Designing a minibinder against a GGDEF domain-containing protein

The target is a GGDEF domain-containing protein from Lactobacillus equicursoris.

Target sequence: MFVFVAAGVLTQDLSDGYIRTAGLTINIAFTILILDYQIIDLETSDQTINQKERIILTDPLTGLKSRYAYEALLKNDASPLRERQLTAFSIDINGLKHVNDTYGHAAGDILIKSAAQIIQKTFVGNPCYRTGGDEFAVVVYGSEDRGQELLEKLSKEEQRANQNLQLKVSLAAGMAFSQENPNGNMKELMIIADQRMYNDKRKYYMDPKHDRRRR

Starting binder sequence: SVDFTPVNSATDMFNSLVKDVKDGKGTKLQILLRIKDIAEAASNISKENAAMWKEIAGQPDKKEEKKDLNIILDTLIIIHDTLIKILKIYQ

This is the structural model for those sequences.
């Protein structure tokens, strides 16, 4: 606690807000260390069961939350959306099958990892799930009109990442606001986001550059 | 302007956790992992908040941004304090 505050003073440009925020960051770091210790202790006590739950909840390729974690979210969050303010995103990688077929599954795995990094960077502070081989979901808790800004941010982060990538990432995305279906639940909201994502994916494959060679 | 989406998301995860703890839902491991998810989200938000404080510290025309950063800070303090209380239940 005092060490970071003192270091902040020595590095100058300190304000009360910065000092309080840095102090909080330090305290959260200690809480996370305590949590890690308790999780490790629990795993030592009942290792087979606890290890399976941890592995199931985290996607090993991307480090995002797993499909199992996503399905658990949908099962455990049945509250009507009118009492909630959230936005659901469904995201898919365009052309992954082509990459796998042309360059092999190792190349496809690189594309998936790149997509996950773009998604994680776009949706900082929000849970991100890998729900399928080329499919992702994000839940943004809170109000509101930020969905369009996050879609634009997703596109910008994709563009920035592609400047440095040999395998270019192209993402199809759809979103749905809780206010659009206030009597529904999280599962129903995600279905709407999925439908919108598939409409966006259709636009990608309607482009002659990306078509599936129907001719 | 200041983006409240991440802290609002963390708050909703937090409220859902608090309800489940009160209802006795979830295994110990599930609750600890959810606490960790919320704490990591709070850490990322707090670091971003600190970066914004450094950016605007000497700018007197940023009163609204500074107010917003303080609202986020206070929210994260409440979340963190409550997570500590929940964590003690499971010690």
């Amino acid at each position: 606690m005092f060490v970071f505050v003192a270091a902040g003073v020595l590095t100058q440009d300190l304000s009360d807000g910065y000092i309080r925020t840095a102090g909080l960051t330090i305290n959260i770091a200690f809480t996370i260390l305590i949590l890690d210790y308790q999780i490790i202790d629990l795993e030592t006590s009942d290792q087979t069961i606890n290890q399976k739950e941890r592995i199931i909840l985290t996607d090993p390729l991307t480090g995002l939350k797993s499909r199992y974690a996503y399905e658990a979210l949908l099962k455990n969050d049945a509250s009507p959306l009118r009492e909630r303010q959230l936005t659901a995103f469904s995201i898919d990688i365009n052309g992954l099958k082509h990459v796998n077929d042309t360059y092999g599954h190792a190349a496809g795995d690189i594309l998936i990892k790149s997509a996950a990094q773009i998604i994680q960077k776009t949706f900082v502070g929000n849970p991100c799930y890998r729900t399928g081989g080329d499919e992702f979901a994000v839940v943004v808790y809170g109000s509101e009109d930020r969905g369009q800004e996050l879609l634009e941010k997703l596109s910008k982060e994709e563009q920035r990442a592609n400047q440095n990538l040999q395998l270019k990432v192209s993402l199809a995305a759809g979103m749905a606001f809780s206010q659009e279906n206030p009597n529904g639940n999280m599962k129903e909201l995600m279905i709407i986001a999925d439908q919108r994502m598939y409409n966006d994916k259709r636009k990608y494959y309607m482009d002659p550059k990306h078509d599936r060679r129907r001719r | 302007s200041v983006d409240f989406t991440p802290v609002n998301s963390a708050t909703d995860m937090f409220n859902s956790l608090v309800k489940d703890v009160k209802d006795g839902k979830g295994t110990k491991l599930q609750i600890l992992l959810r606490i960790k998810d919320i704490a990591e989200a709070a850490s990322n938000i707090s670091k971003e908040n600190a970066a914004m404080w450094k950016e605007i510290a000497g700018q007197p025309d940023k009163k609204e941004e500074k107010k917003d950063l303080n609202i986020i800070l206070d929210t994260l303090i409440i979340i963190h304090d409550t997570l500590i209380k929940i964590l003690k239940i499971y010690q």

Nothing here is measured; every structure and every effect on binding is a computed prediction.

Step 1. Binder Ile35, in helix 2, rests against target Leu35. Which direction does predicted binding move with p.Ile35Met?

Result: Upward, and this variant becomes the parent sequence. Met35 touches the same leucine, while binder Leu32 gains contact with target Gln38. The flexible methionine may let the helix settle more snugly.

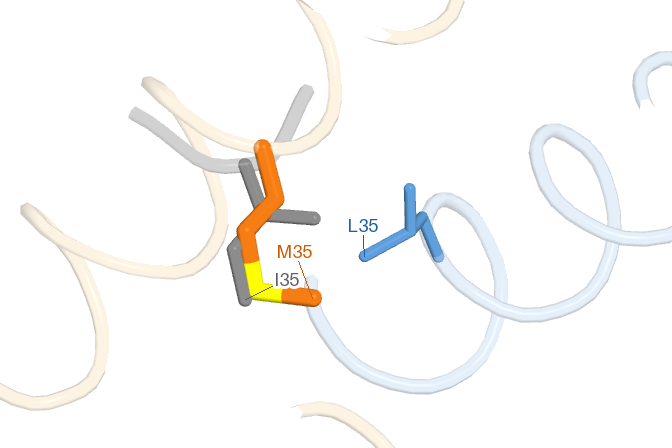
The p.Ile35Met replacement beside target Leu35, with the old side chain gray, the new one orange and the target blue. These views use one predicted model apiece and draw its polar contacts as dashes; the description keeps to bonds found in a majority of the models.

Step 2. Binder Lys36 forms a salt bridge with target Asp36 and touches target Ile39. Is the p.Lys36Ser variant predicted to be a poorer binder than the parent sequence?

Result: No, an equivalent one, and it is not kept. Ser36 hydrogen-bonds to target Lys65, which may offset the lost salt bridge.

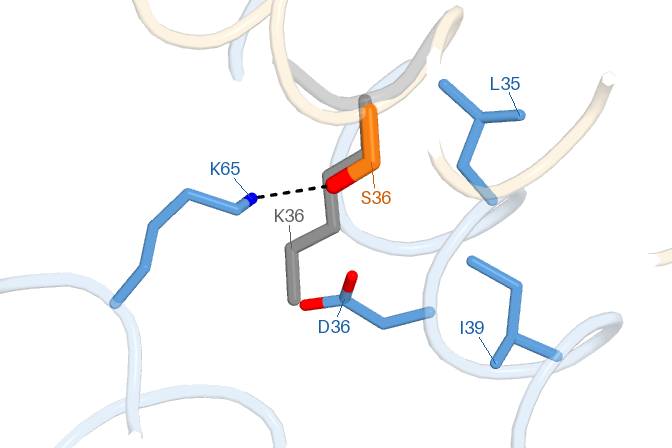
p.Lys36Ser among target Leu35, Asp36, Ile39 and Lys65.

Step 3. Binder Lys28 touches target Leu42, and binder Leu73 meets target Arg20 and Leu24. Is it true that p.Lys28Val + p.Leu73His would leave predicted binding unaffected?

Result: Yes, essentially unaffected, so the parent sequence stands. Both new residues keep the old partners, which may explain the tolerance, and a hydrogen bond from His73 to target Arg20 brings no evident net gain.

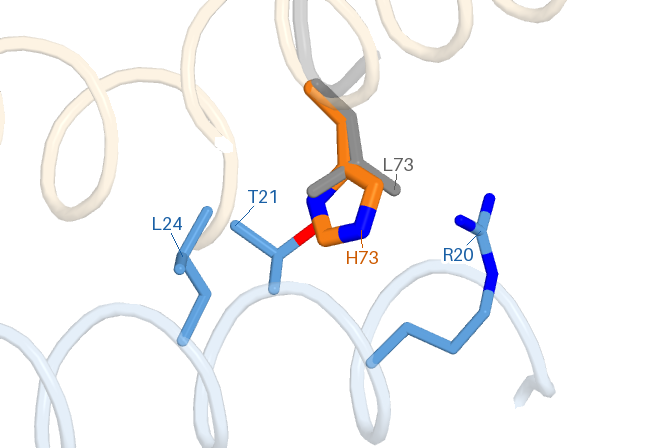
p.Leu73His near target Arg20, Thr21 and Leu24.

Step 4. Binder Asp37 pairs with target Lys65, while binder Ala39 and Lys54 touch target Ile32 and Tyr18, respectively. Which way does predicted binding move with p.Asp37His + p.Ala39Met + p.Lys54His?

Result: Nowhere; it stays flat, and nothing is kept. The binder shifts and loses the salt bridge at 37, but Met39 also reaches target Ile28 and Thr31, and His54 stays on the tyrosine. Added packing may balance lost polar contacts.

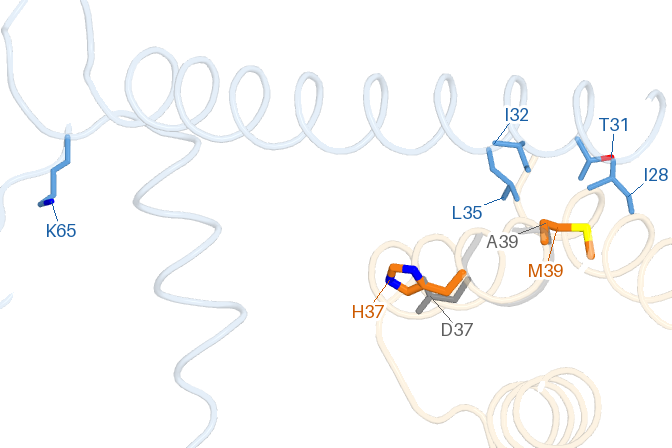
p.Ala39Met and p.Asp37His with target Ile28, Thr31, Ile32 and Lys65.

Step 5. Binder Thr5 contacts target Arg146. Binder Trp53 lies against target Gly17 and Tyr18 and hydrogen-bonds to Thr21, while binder His80 nestles among target Leu24, Asn27, Ile28 and Thr31. Is p.Thr5Ser + p.Trp53Gln + p.His80Gln expected to give a poorer binder?

Result: Yes, a poorer one, which is dropped. Ser5 only grazes the arginine, and Gln53 keeps just the glycine. Gln80 preserves the histidine's hydrogen bonds but packs less. Lost packing is a plausible cause, though no single replacement can be blamed.

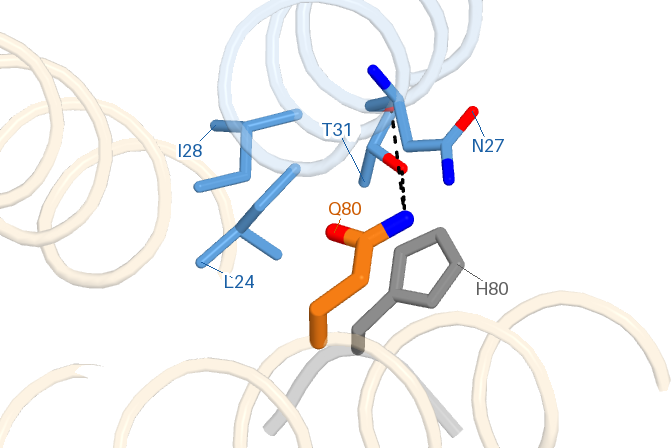
p.His80Gln among target Leu24, Asn27, Ile28 and Thr31.

Step 6. Binder His80, in helix 3, hydrogen-bonds to target Thr31 and the backbone of target Asn27. Is it true that p.His80Leu would leave binding unaffected?

Result: No, predicted binding drops sharply, and histidine stays. The variant cannot be placed reliably on the target. Leucine's side chain cannot hydrogen-bond and glutamine packed less fully, so the site may need both polarity and the ring's shape.

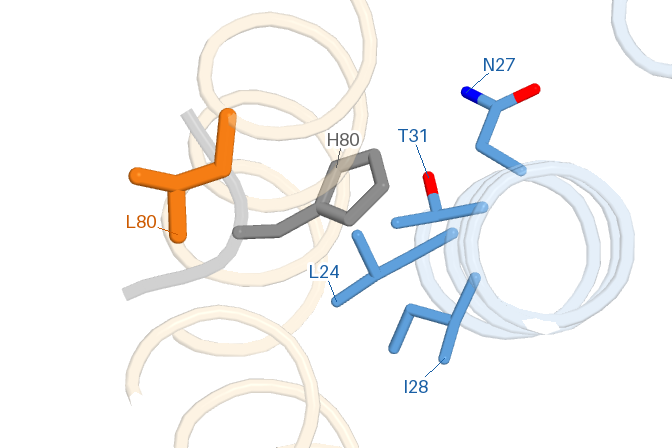
p.His80Leu overlaid on the parent pose beside target Leu24, Asn27, Ile28 and Thr31.

Step 7. Binder Ser16, in helix 1, has no stable target partner, and binder Gln30, in helix 2, merely brushes target Glu53. Which direction does predicted binding move with p.Ser16Asp + p.Gln30Phe?

Result: Steeply upward, giving a new parent sequence. Asp16 forms a salt bridge with target Arg84 and touches Tyr141, while Phe30 lies against target Leu73, Asn76 and Asp77. Two nearly idle positions now offer a matching charge and a broad nonpolar face, which probably explains the gain, though their shares are unknown.

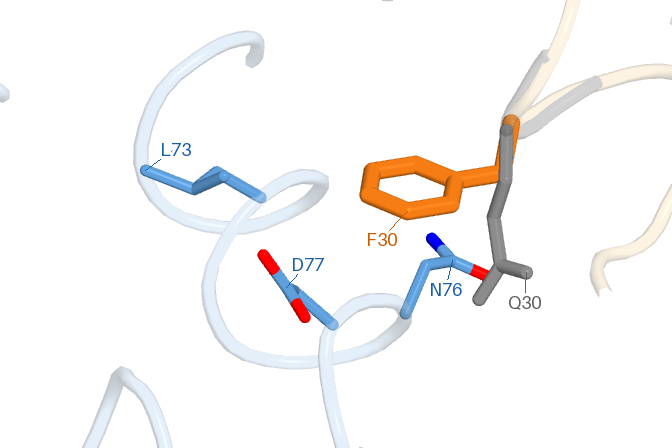
p.Gln30Phe with target Leu73, Asn76 and Asp77.

Step 8. Binder Asp16 and Phe30 hold those new contacts, and binder Trp53 still meets target Gly17, Tyr18 and Thr21. Is the p.Asp16Ser + p.Phe30Glu + p.Trp53Gln variant predicted to bind more poorly than the parent sequence?

Result: Yes, far more poorly, and it is discarded. Ser16 and Glu30 find no lasting partners, and Gln53 lacks the hydrogen bond to target Thr21. Giving up the contacts from step 7 likely contributes.

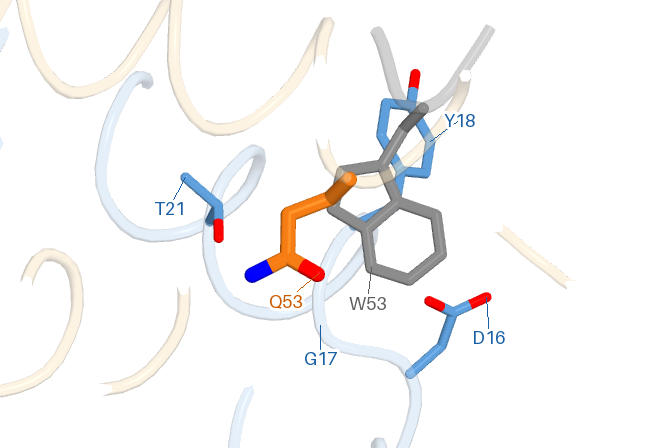
p.Trp53Gln beside target Gly17, Tyr18 and Thr21.

Step 9. Binder Asp12 touches target Tyr141 and Gly142 and pairs with Arg146; binder Asp37 pairs with target Lys65. Would p.Asp12Trp + p.Asp37Glu leave binding unaffected?

Result: No, computed binding falls a long way, and neither is kept. Trp12 lies on target Gln85, Tyr141 and Gly142, while Glu37 touches target Lys65 and hydrogen-bonds to Tyr129. Both salt bridges vanish, and the new contacts apparently cannot compensate.

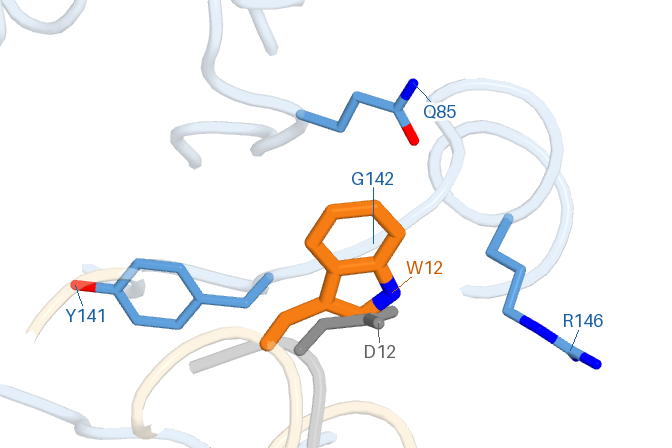
p.Asp12Trp with target Gln85, Tyr141, Gly142 and Arg146.

Step 10. Binder Leu29 rests on target Leu42 and Glu43, binder Thr5 on target Arg146, and binder Trp53 on target Gly17 and Tyr18. Where does predicted binding go with p.Thr5Ser + p.Leu29Lys + p.Trp53Gln?

Result: Downward, so the parent sequence stands. Lys29 gains a salt bridge with target Glu43, but Ser5 hardly reaches its arginine and Gln53 again misses target Thr21. Every variant with Gln53 has fared worse, which hints that tryptophan matters, although it is never replaced alone.

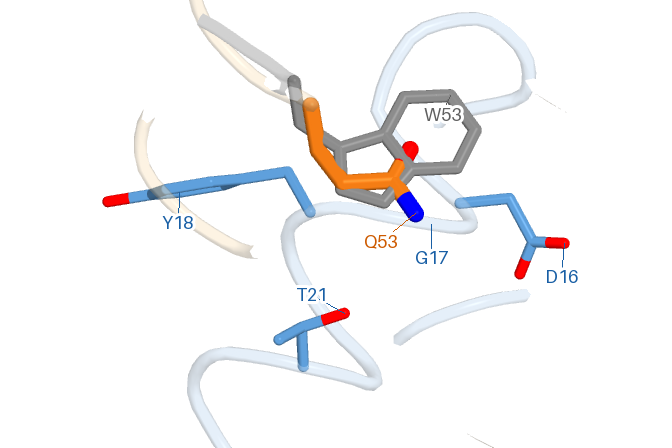
p.Trp53Gln facing target Asp16, Gly17, Tyr18 and Thr21.

Step 11. Binder Glu40 touches target Ile32 and pairs with Lys65, and binder Lys47 leans on target Thr25. Is p.Glu40Thr + p.Lys47Ile predicted to make a poorer binder?

Result: Yes, a poorer binder, and it is set aside. Ile47 keeps its neighbor, but Thr40 scarcely meets target Ile32 and cannot form the salt bridge, a likely cost when no other bond replaces it.

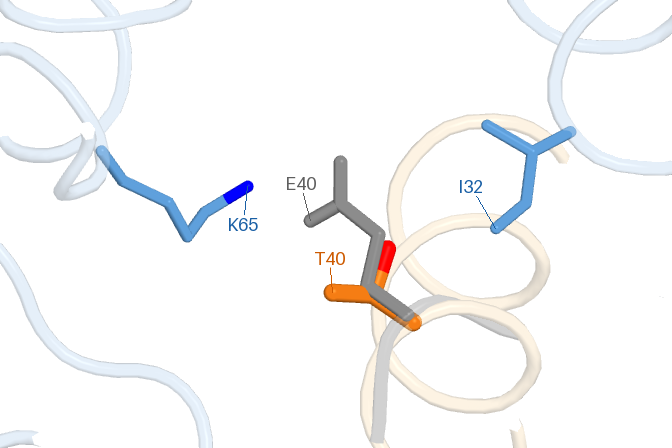
p.Glu40Thr near target Ile32 and Lys65.

Step 12. Binder Pro6 sits against target Val124, binder Glu40 against target Ile32 and Lys65, and binder His80 against the target helix from Leu24 to Thr31. Is it true that p.Pro6Asp + p.Glu40Ile + p.His80Asn would leave binding unaffected?

Result: No, predicted binding drops heavily, and the set is rejected. Asp6 and Ile40 make only glancing contact, and the smaller Asn80 retains just target Ile28 and Thr31. A looser fit along all three binder helices may be responsible.

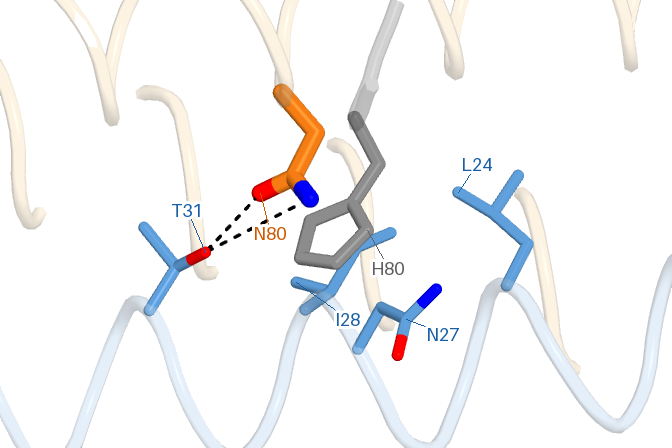
p.His80Asn among target Leu24, Asn27, Ile28 and Thr31.

Step 13. Binder Ala50, in helix 2, tucks against target Tyr18 and Thr21. Which direction does predicted binding move with p.Ala50Ile?

Result: Sharply downward, so alanine stays. No trustworthy arrangement of the complex emerges. The branched isoleucine probably needs more room than the facing helices allow.

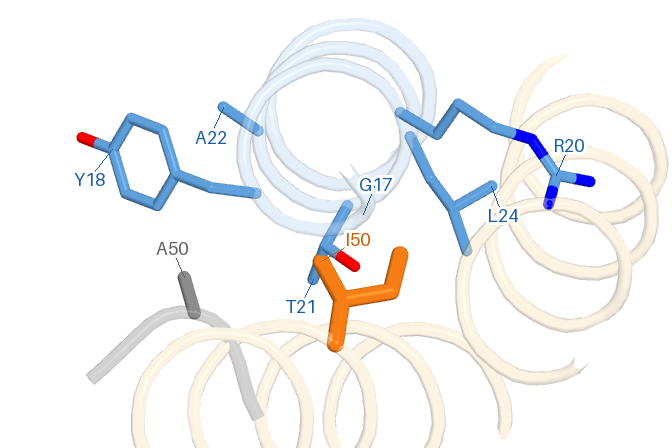
p.Ala50Ile overlaid on the parent pose near target Gly17, Tyr18, Thr21 and Ala22.

Step 14. Binder Asp12 and Glu40 pair with target Arg146 and Lys65, respectively, and binder Ile77 touches target Leu24. Is the p.Asp12Glu + p.Glu40Tyr + p.Ile77Leu variant expected to be a poorer binder?

Result: Yes, much poorer, and it is dropped. The binder shifts, with Tyr40 against target Ile32, Pro127 and Tyr141 and Leu77 still on target Leu24. Glu12 has no stable partner despite keeping its charge. The longer acid or the bulky tyrosine may displace helix 1, which loses several contacts.

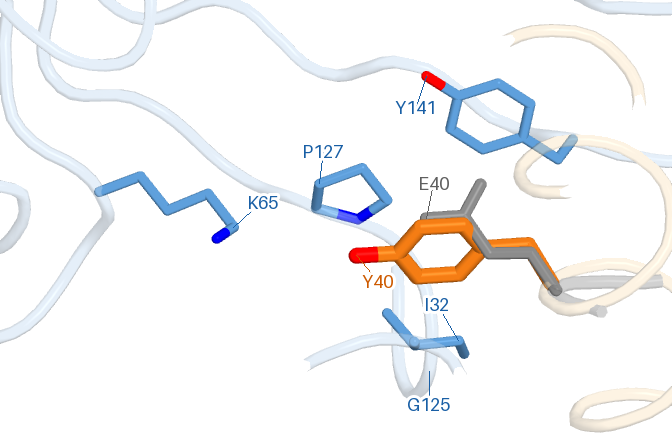
p.Glu40Tyr with target Ile32, Lys65, Pro127 and Tyr141.

Step 15. Binder Met13 fits against target Pro127 and Tyr141, and binder Leu87 against target Ile34 and Leu35. Would p.Met13Tyr + p.Leu87Ser leave binding unaffected?

Result: No, predicted binding falls steeply, and the parent sequence remains. The modelled complex is too uncertain for contacts to be read. Tyrosine may crowd one hydrophobic patch, serine may leave the other uncovered, or both.

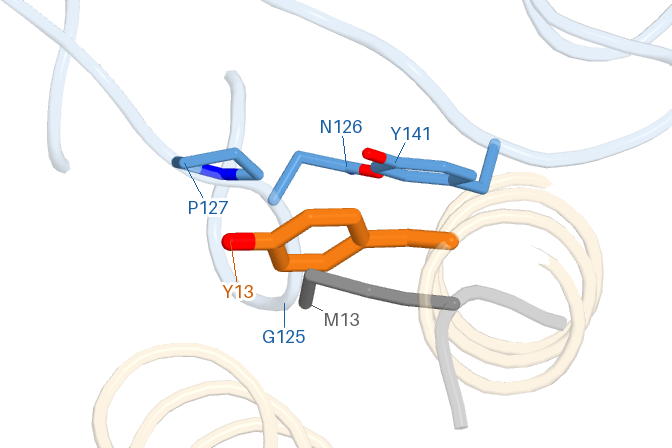
p.Met13Tyr overlaid on the parent pose beside target Gly125, Asn126, Pro127 and Tyr141.

Step 16. Binder Lys36 and Glu40 form salt bridges with target Asp36 and Lys65, respectively, and binder Lys47 touches target Thr25. Which way does predicted binding move with p.Lys36Ser + p.Glu40Thr + p.Lys47Ile?

Result: Upward, and all three enter the parent sequence. Ser36 hydrogen-bonds to target Asp36 and Lys65, Thr40 bonds to that same lysine, and Ile47 stays on target Thr25. Only Ser36 separates this variant from the poorer one in step 11, yet alone it was neutral on an earlier parent. The replacements seem to cooperate, perhaps because removing the binder's long, positive Lys36 lets target Lys65 settle by both hydroxyls.

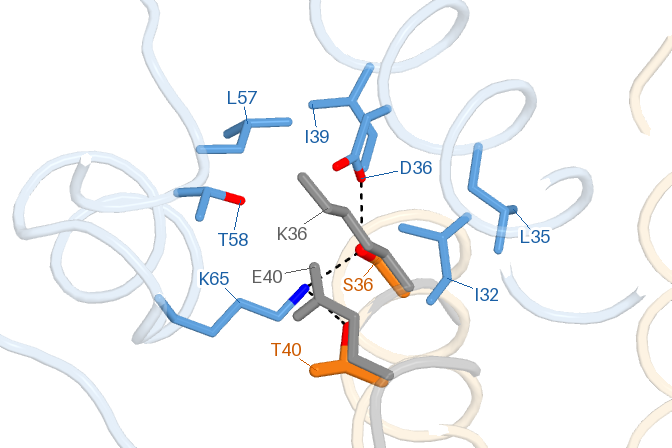
p.Lys36Ser and p.Glu40Thr with target Ile32, Asp36, Ile39 and Lys65.

Step 17. Binder Glu48 touches Val124 in a target loop. Is the p.Glu48Met variant predicted to be a poorer binder than the parent sequence?

Result: No, an equivalent binder, and it is not adopted. Met48 meets the same valine, suggesting that this contact depends little on charge.

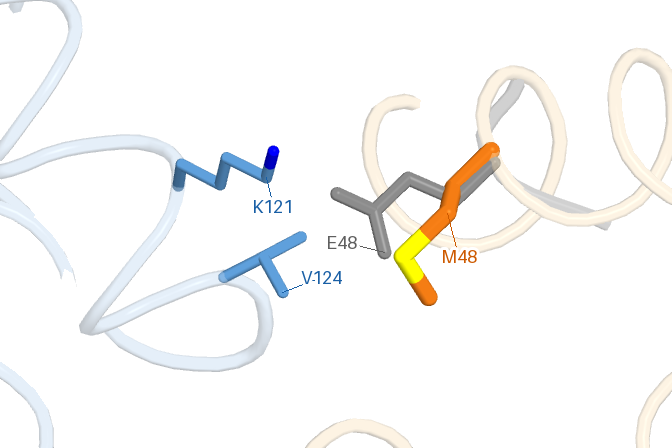
p.Glu48Met near target Lys121 and Val124.

Step 18. Binder Asp12 still lies on target Tyr141 and Gly142 and pairs with Arg146. Is it true that p.Asp12Ser would leave binding unaffected?

Result: No, predicted binding drops, so aspartate stays. Ser12 keeps only the tyrosine, and nearby binder Asp16 loses its salt bridge with target Arg84. Together with the tryptophan and glutamate variants, this suggests that position 12 needs both a negative charge and a short reach.

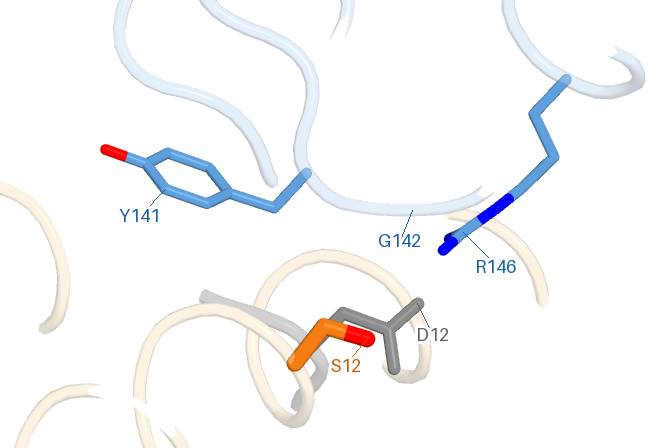
p.Asp12Ser beside target Tyr141, Gly142 and Arg146.

The best design overall comes from step 16 and is predicted to bind far better than the start. It carries p.Ser16Asp + p.Gln30Phe + p.Ile35Met + p.Lys36Ser + p.Glu40Thr + p.Lys47Ile.

Final binder sequence: SVDFTPVNSATDMFNDLVKDVKDGKGTKLFILLRMSDIATAASNISIENAAMWKEIAGQPDKKEEKKDLNIILDTLIIIHDTLIKILKIYQ

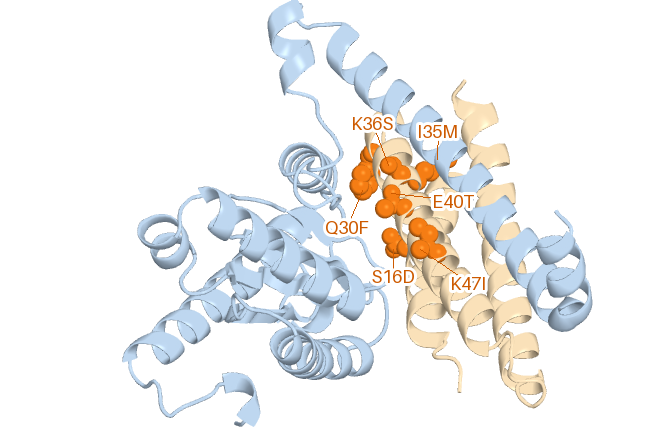
The final complex, with the target pale blue, the binder pale orange and side chains that differ from the start as orange spheres.

What does this target want from a binder? On helix 1, the predictions favor aspartates at 12 and 16 facing target Arg146 and Arg84, with binder Met13 against target Pro127 and Tyr141. On helix 2, they favor Phe30, introduced together with Asp16, against target Leu73, and methionine at 35 against target Leu35. They also favor small hydroxyl side chains at both 36 and 40, joining binder Asp37 around target Lys65, and a tiny Ala50 with an aromatic Trp53 beside target Tyr18. On helix 3, they favor His80 bonded to target Thr31, flanked by nonpolar residues covering target Leu24 and Leu35. Binder positions 28, 48 and 73 appear more tolerant.

Single replacements argue most clearly against isoleucine's bulk at 50, nonpolar leucine at 80 and loss of the acid at 12. Combined replacements caution, less directly, against glutamine at 53, tyrosine at 13 with serine at 87, and replacing binder Glu40 while binder Lys36 remains.